# Editing an antibody against a helix-turn-helix regulator

An arginine sat in a loop at the middle of the binding site, flanked by a threonine and a valine, with helices on either side. It belonged to the target, an HTH-type transcriptional regulator from Eubacteriales, and the binder was an antibody Fv. All structures and binding outcomes here were computational estimates, and none was measured.

Target sequence: MNNLKELRTERNLKQKDVALKVGITTSYYGMIESGTRVPSLAIAIKLSKCFGVSIEKIFLNTNTTRCCLKERS

Starting antibody: VH: QVQLQQPGADLVRPGVSVKLSCKASGYGSTEYPINWVKQRPGQGLEWIGMISFELLVFRLSQKFKDKATLTVDKSSSTAYMQLSSPTSEDSAVYYCARIEGYETGWVYWGQGTLVTVSA VL: DIVLTQSPASLTVSLGQRATISCRASKSVDGDDYSSMEWYQQKPGQPPKLLIYRDSILQSGIPARFSGSGSRTDFTLTINPVEADDVATYYCQQAAQGPATFGGGTKLEIK

Backbone model:
Amino acid sequence: MNNLKELRTERNLKQKDVALKVGITTSYYGMIESGTRVPSLAIAIKLSKCFGVSIEKIFLNTNTTRCCLKERS
Amino acid sequence: QVQLQQPGADLVRPGVSVKLSCKASGYGSTEYPINWVKQRPGQGLEWIGMISFELLVFRLSQKFKDKATLTVDKSSSTAYMQLSSPTSEDSAVYYCARIEGYETGWVYWGQGTLVTVSA
Amino acid sequence: DIVLTQSPASLTVSLGQRATISCRASKSVDGDDYSSMEWYQQKPGQPPKLLIYRDSILQSGIPARFSGSGSRTDFTLTINPVEADDVATYYCQQAAQGPATFGGGTKLEIK
């Protein structure tokens, strides 16, 4: 699970608002937010800029980092 | 054009872990995550999980959390799925698949690896 | 998780007729501003092949006799007219809410 829904709703944005800022469709953004898709690095960077938080803060949690224990250091 | 290459078959003894591979080739071949799908003989499709080459992010379905481990090797453009402690229930065809672009469904599929867990 | 129920489980039609396959979701597959049902064709010994995405958009290279429709919980794949090459199993998949889930499949046969 990622943190996109929390980041978006804290800022009173609709999914379509974020999609427009990032330059992707609302459906694709919705799939990223819901976890059915993980974006390319290019889109992840745009999301990071949109919300002002690191890619790690957006996409990494204990479930998504289990395979890469080195990333905890 | 992306291509996903999988070995055609793997004969596995019970309890001996097996690591399945999915090699991506072509322009942009590692841009989007690889999804893994299980299909038992005569059965439907079952999503196992997905893993990103670029972000090193993965997801697993709850059913497979203790069965499958997903990894990637960016230098060889290869995704891996390891099945731990295989049983006859793990005998199936395993596919890898990914989207073509951000709006499509899964356009690119490997040919599948038939895993047979001997009795 | 969203459970997808396909009906019928198998379908036999004559060449040139219309085939209609239903996929019903246990809850709406609509996100805030989108929905995304996908349809796949699978022939024996082959991987699935994408036919339709985002409910009704025909994938490049797929014949126009395939079409998708529906919204919320009720979705339909239509094949009209059915040709011999269409003998296969068809799966719906929702991609709107994680985890992505598949329907149980519908086997199409020609009599």
């Amino acid at each position: 699970m990622n943190n996109l829904k929390e980041l978006r709703t804290e800022r009173n944005l609709k999914q379509k608002d974020v999609a427009l800022k990032v330059g992707i469709t609302t459906s694709y953004y919705g799939m990223i937010e819901s976890g059915t898709r993980v974006p390319s690095l290019a889109i992840a960077i745009k999301l990071s800029k949109c919300f002002g938080v690191s890619i790690e803060k957006i996409f990494l949690n204990t479930n998504t980092t289990r395979c890469c224990l080195k990333e905890r250091s | 054009q992306v291509q996903l290459q999988q070995p055609g078959a793997d004969l596995v003894r019970p309890g001996v872990s097996v690591k399945l591979s999915c090699k991506a080739s072509g322009y942009g071949s590692t841009e989007y995550p690889i999804n893994w799908v299980k299909q038992r003989p005569g059965q439907g499709l079952e999503w196992i999980g997905m893993i990103s080459f670029e972000l090193l992010v993965f997801r697993l379905s709850q059913k497979f959390k203790d069965k499958a481990t997903l990894t990637v090797d960016k230098s060889s453009s290869t995704a891996y799925m390891q099945l731990s402690s295989p049983t006859s229930e793990d005998s199936a065809v395993y596919y890898c698949a990914r989207i073509e672009g951000y709006e499509t469904g899964w356009v690119y599929w490997g040919q599948g690896t038939l895993v047979t867990v001997s009795a | 998780d969203i459970v997808l129920t396909q009906s019928p489980a198998s379908l036999t039609v004559s060449l040139g007729q219309r085939a209609t396959i239903s996929c019903r979701a246990s809850k709406s597959v609509d996100g805030d501003d989108y929905s995304s049902m996908e349809w796949y064709q699978q022939k024996p010994g082959q991987p699935p092949k994408l036919l339709i995405y985002r409910d009704s958009i025909l994938q490049s290279g797929i014949p126009a006799r395939f079409s998708g429709s529906g919204s919320r919980t009720d979705f339909t794949l239509t094949i009209n007219p059915v040709e011999a090459d269409d003998v296969a199993t068809y799966y719906c998949q929702q991609a709107a809410q994680g985890p992505a889930t598949f329907g149980g499949g519908t086997k199409l046969e020609i009599k």

Numbering ran sequentially along each chain, without an antibody scheme. Antibody residues are labelled heavy or light, and unlabelled residues are the target's. That arginine was R37. A script chose the edits, and each variant was built on and compared with the best design so far, the incumbent.

1. Three edits came together: P to E at heavy position 33 (CDR-H1), Y to R at heavy position 102 (CDR-H3) and A to H at light position 95 (CDR-L3). The proline had rested on V38, the tyrosine on I24 and Y28, and the alanine's backbone had hydrogen-bonded to T36. Predicted affinity was higher, and all three were carried forward. Heavy E33 formed a salt bridge with R37, while light E38 lost its own. Heavy R102 lay against Y28 and bonded to R37 through its backbone, and light H95 added packing at T36. A closer fit around this loop may have helped, but no single edit could be credited.

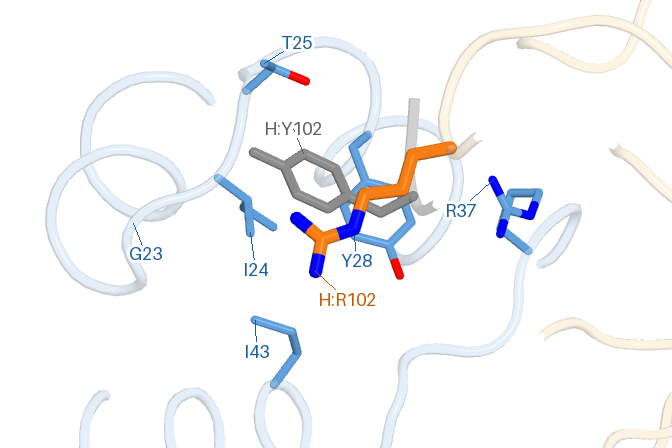
Y to R at heavy position 102 near I24, Y28 and R37, with the old side chain gray, the new one orange and target residues blue. In every panel, a dashed line is a polar contact in that particular model; the description keeps to bonds found in a majority of the models.

2. The edit was V to A at heavy position 57, a CDR-H2 residue that leaned on V38. The variant was predicted to bind more weakly. Alanine only grazed V38 and C67, suggesting that valine's branched side chain had supplied useful hydrophobic contact.

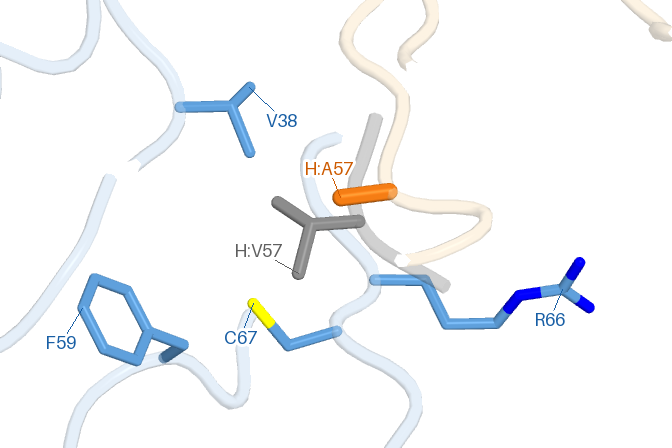
V to A at heavy position 57, with V38, F59, R66 and C67.

3. In CDR-H1, Y to T at heavy position 32 replaced a ring that only brushed R37. Predicted affinity was essentially unchanged, and the incumbent stayed. Threonine made no lasting contact, and the neighbouring heavy E33 lost its salt bridge. Neither the ring nor that bridge appeared essential.

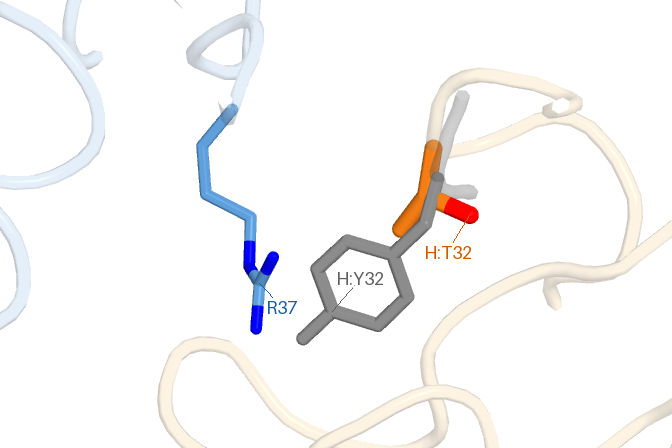
Y to T at heavy position 32, beside R37.

4. G to D at light position 31 put a charge in CDR-L1, where glycine had made glancing contact with Q15. This was expected to leave affinity about the same, and it was not kept. The aspartate found no stable partner, probably lying too far out to matter. Light D32 came near the target's like-charged E33 without an evident net cost.

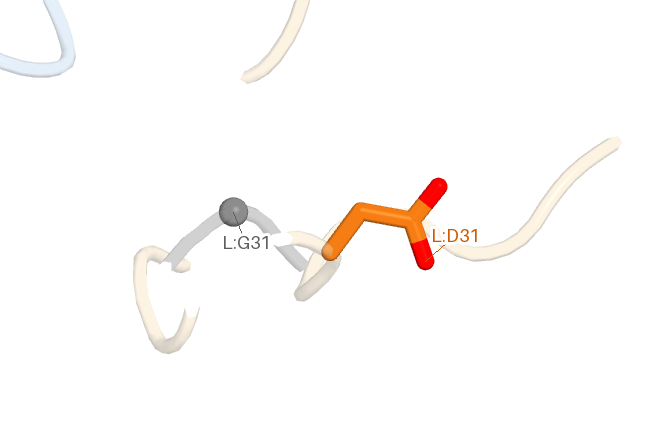
G to D at light position 31, with the old binder overlaid on the new pose and no target residue close enough to draw.

5. E to G at heavy position 33 removed the side chain that touched V38 and formed a salt bridge with R37. Predicted affinity held about level, leaving the incumbent in place. Glycine had no consistent target contact, while heavy M50 reached G35 and heavy R102 reached I43. Those gains may have compensated, or the bridge was worth little, as is common when pairing charges means stripping water from both.

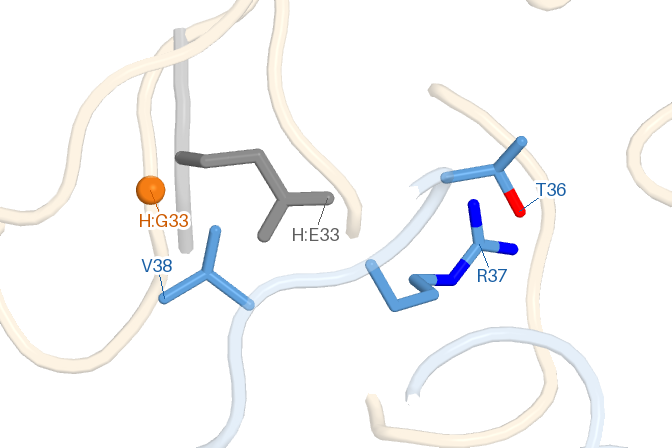
E to G at heavy position 33, with T36, R37 and V38.

6. Next came R to I at heavy position 102, where arginine lay against Y28 and made a backbone hydrogen bond to R37. The edit was expected to reduce affinity. Isoleucine preserved both interactions, so the local contacts did not explain the loss. Arginine's length and positive charge may have suited the aromatic ring better than a short, branched side chain.

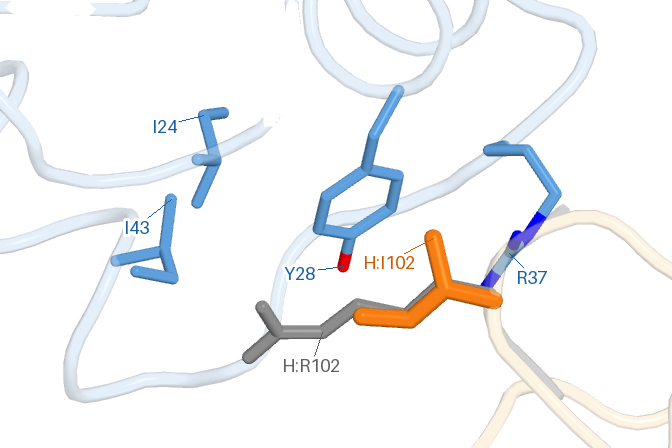
R to I at heavy position 102, with I24, Y28, R37 and I43.

7. E to W at heavy position 103 replaced a CDR-H3 glutamate that hydrogen-bonded to T25 and S27. Predicted affinity fell. Tryptophan merely skimmed T25 and Y28, the antibody settled differently, and heavy M50 lost hold of T36 and R37. The target's two hydroxyls apparently favored a carboxylate acceptor over a bulky ring.

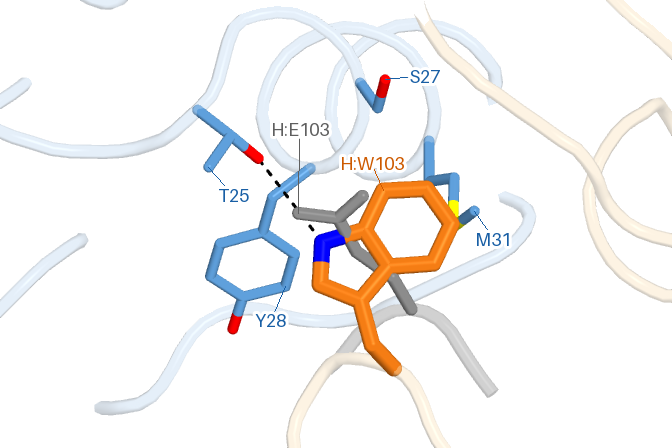
E to W at heavy position 103, with T25, S27, Y28 and M31.

8. G to A at heavy position 101 added a methyl group in CDR-H3, where glycine lightly touched R37. The variant was predicted to bind about as tightly as the incumbent and was set aside. Alanine's contact with R37 was equally faint, so the methyl seemed to fit without contributing.

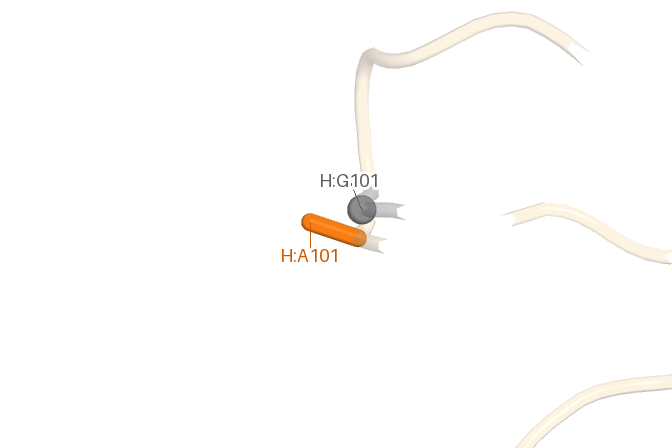
G to A at heavy position 101, with no target residue close enough to draw.

9. The same glycine, at the fringe of R37, was changed again with G to I at heavy position 101. Predicted affinity was lower. Isoleucine made no sustained target contact, heavy R102 lost its backbone bond to R37, and heavy E103 lost its bond to S27. Since alanine had been tolerated, the larger, branched side chain probably disturbed the loop that positioned these neighbours.

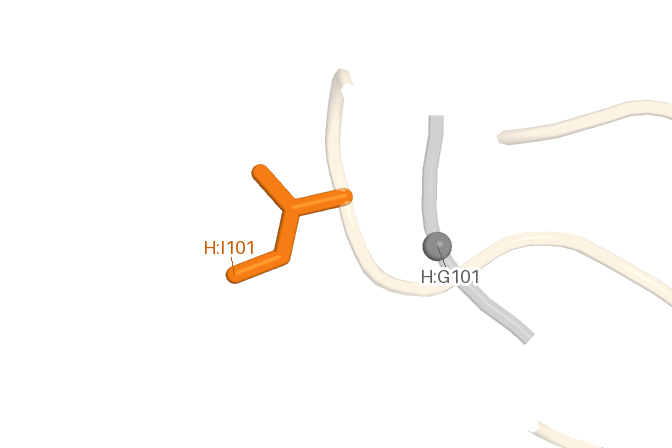
G to I at heavy position 101, with no target residue in drawing range.

10. In CDR-L3, A to F at light position 100 enlarged a residue that scarcely reached T36. The edit was expected to enhance affinity, and it joined the incumbent. Phenylalanine rested against T36, heavy E103 reached M31, and light D33 gained contact with T26 and a backbone bond to S27. The ring likely filled spare room beside the threonine. These gains came even as heavy E33 lost its salt bridge.

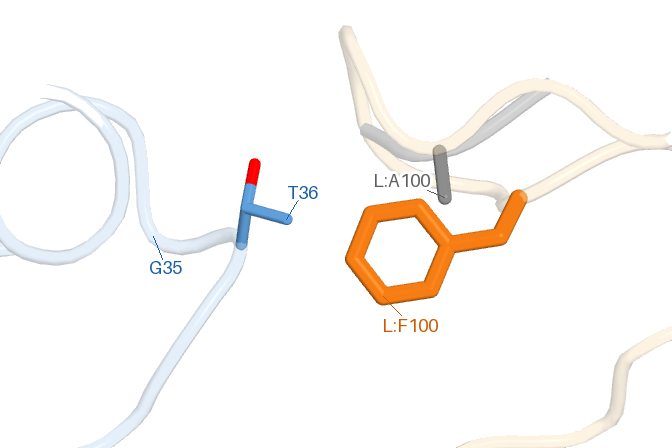
A to F at light position 100, with G35 and T36.

11. This variant combined L to M at heavy position 55 (CDR-H2), I to M at heavy position 99 (CDR-H3) and R to H at heavy position 102. Leucine had contacted P39, L41 and A44, isoleucine R37, and arginine Y28 and R37. Together the edits were predicted to weaken binding. Heavy M55 exchanged P39 for V38 and F59, heavy M99 stayed on R37, and heavy H102 added a hydrogen bond to Y28. The heavy E33 salt bridge returned, but the antibody moved, and heavy E103 lost M31 while light D33 lost S27. That movement may have outweighed the gains, though no one edit could be blamed.

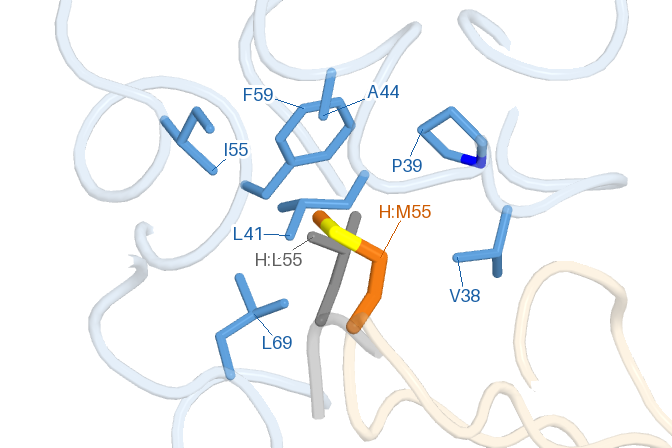
L to M at heavy position 55, with V38, P39, L41, A44 and F59 among the target residues.

12. S to A at heavy position 52 took the hydroxyl off a CDR-H2 residue adjoining V38. Predicted affinity hardly moved, so serine stayed. Alanine made the same contact, implying that the hydroxyl mattered little against this nonpolar neighbour.

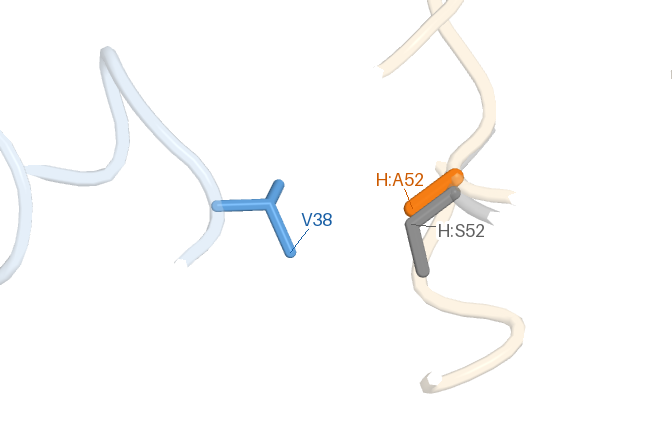
S to A at heavy position 52, beside V38.

13. The edits were L to F at heavy position 55, F to E at heavy position 58 (CDR-H2) and I to D at heavy position 99. Leucine had sat against P39, L41 and A44, phenylalanine against T64, T65 and R66, and isoleucine against R37. Predicted affinity was far lower. No reliable binding arrangement emerged, so new contacts could not be read. Crowding at heavy position 55 and the swap of two hydrophobic residues for acids were plausible causes, but could not be separated.

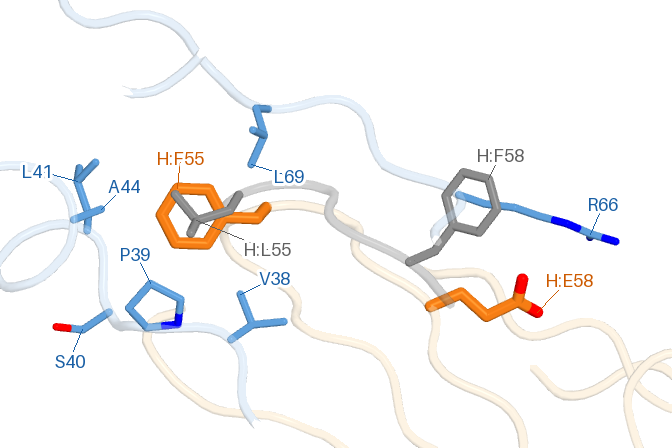
L to F at heavy position 55 and F to E at heavy position 58, with V38, P39, L41, A44 and R66 among the target residues.

14. I to P at heavy position 99 changed the residue at the base of CDR-H3 that lay against R37. The variant was predicted to bind more tightly and became the incumbent. Proline kept that contact, heavy E33 regained its salt bridge, and heavy V57 reached F59, although heavy T104 and light H95 lost hydrogen bonds to R37. Proline restricts the backbone and may have held the loop in a favorable shape.

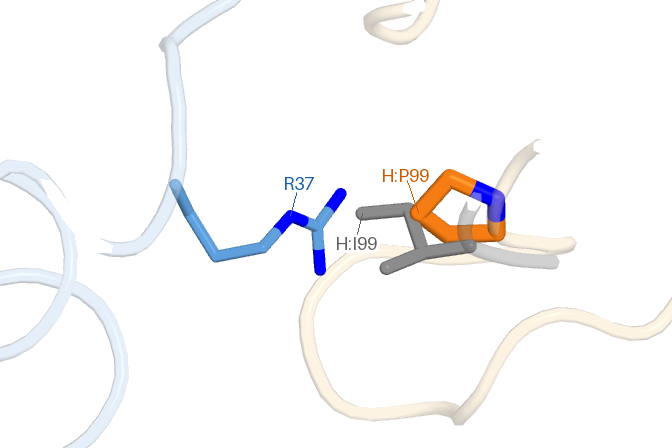
I to P at heavy position 99, beside R37.

15. V to Y at light position 29 altered a CDR-L1 residue with no regular target contact. Predicted affinity was similar, and the edit was dropped. Tyrosine did not engage the target either. The antibody shifted, with light R54 reaching M31 and light D33 losing its bond to S27, changes that may have offset each other.

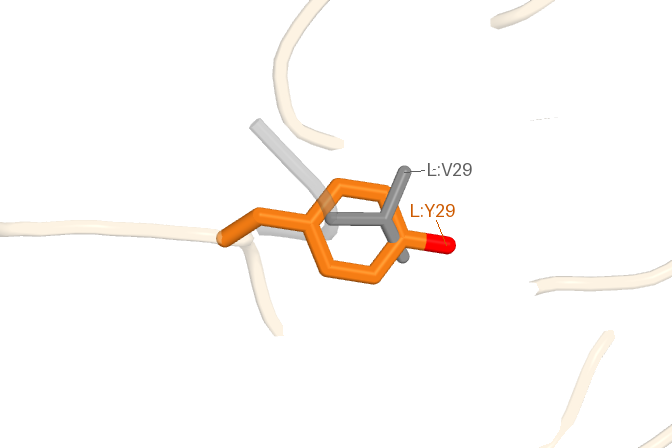
V to Y at light position 29, with the old binder overlaid on the new pose and no target residue near enough to draw.

The best design overall was variant 14, carrying heavy E33, P99 and R102 and light H95 and F100. It was predicted to bind far more tightly than the starting antibody, with a confidently modelled interface.

Final antibody: VH: QVQLQQPGADLVRPGVSVKLSCKASGYGSTEYEINWVKQRPGQGLEWIGMISFELLVFRLSQKFKDKATLTVDKSSSTAYMQLSSPTSEDSAVYYCARPEGRETGWVYWGQGTLVTVSA VL: DIVLTQSPASLTVSLGQRATISCRASKSVDGDDYSSMEWYQQKPGQPPKLLIYRDSILQSGIPARFSGSGSRTDFTLTINPVEADDVATYYCQQHAQGPFTFGGGTKLEIK

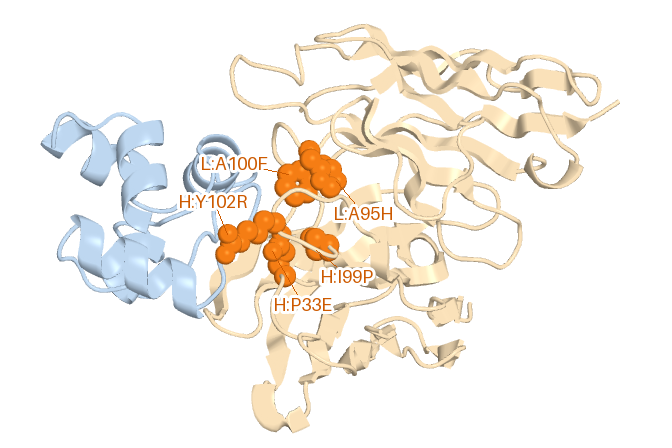
The final complex, with the target pale blue, the binder pale orange and side chains that differ from the start as orange spheres.

Taken together, the predictions favored a binder that enclosed the target's T36 to V38 loop and gripped the surface on either side. At the centre, they favored proline at heavy position 99 against R37, an aromatic ring at light position 100 against T36, and backbone hydrogen bonds to R37 from heavy G101 and R102. The salt bridge from heavy E33 appeared optional. On one flank, hydrophobic heavy L55 and V57 covered V38, P39, L41, A44 and F59, though leucine was never edited alone. On the other, the predictions preferred arginine to isoleucine at heavy position 102 beside Y28, and a hydrogen-bond acceptor at heavy position 103 for T25 and S27. They argued against trimming heavy V57 or placing bulky hydrophobic side chains at heavy positions 101 and 103, and offered no gain from the peripheral edits in CDR-L1.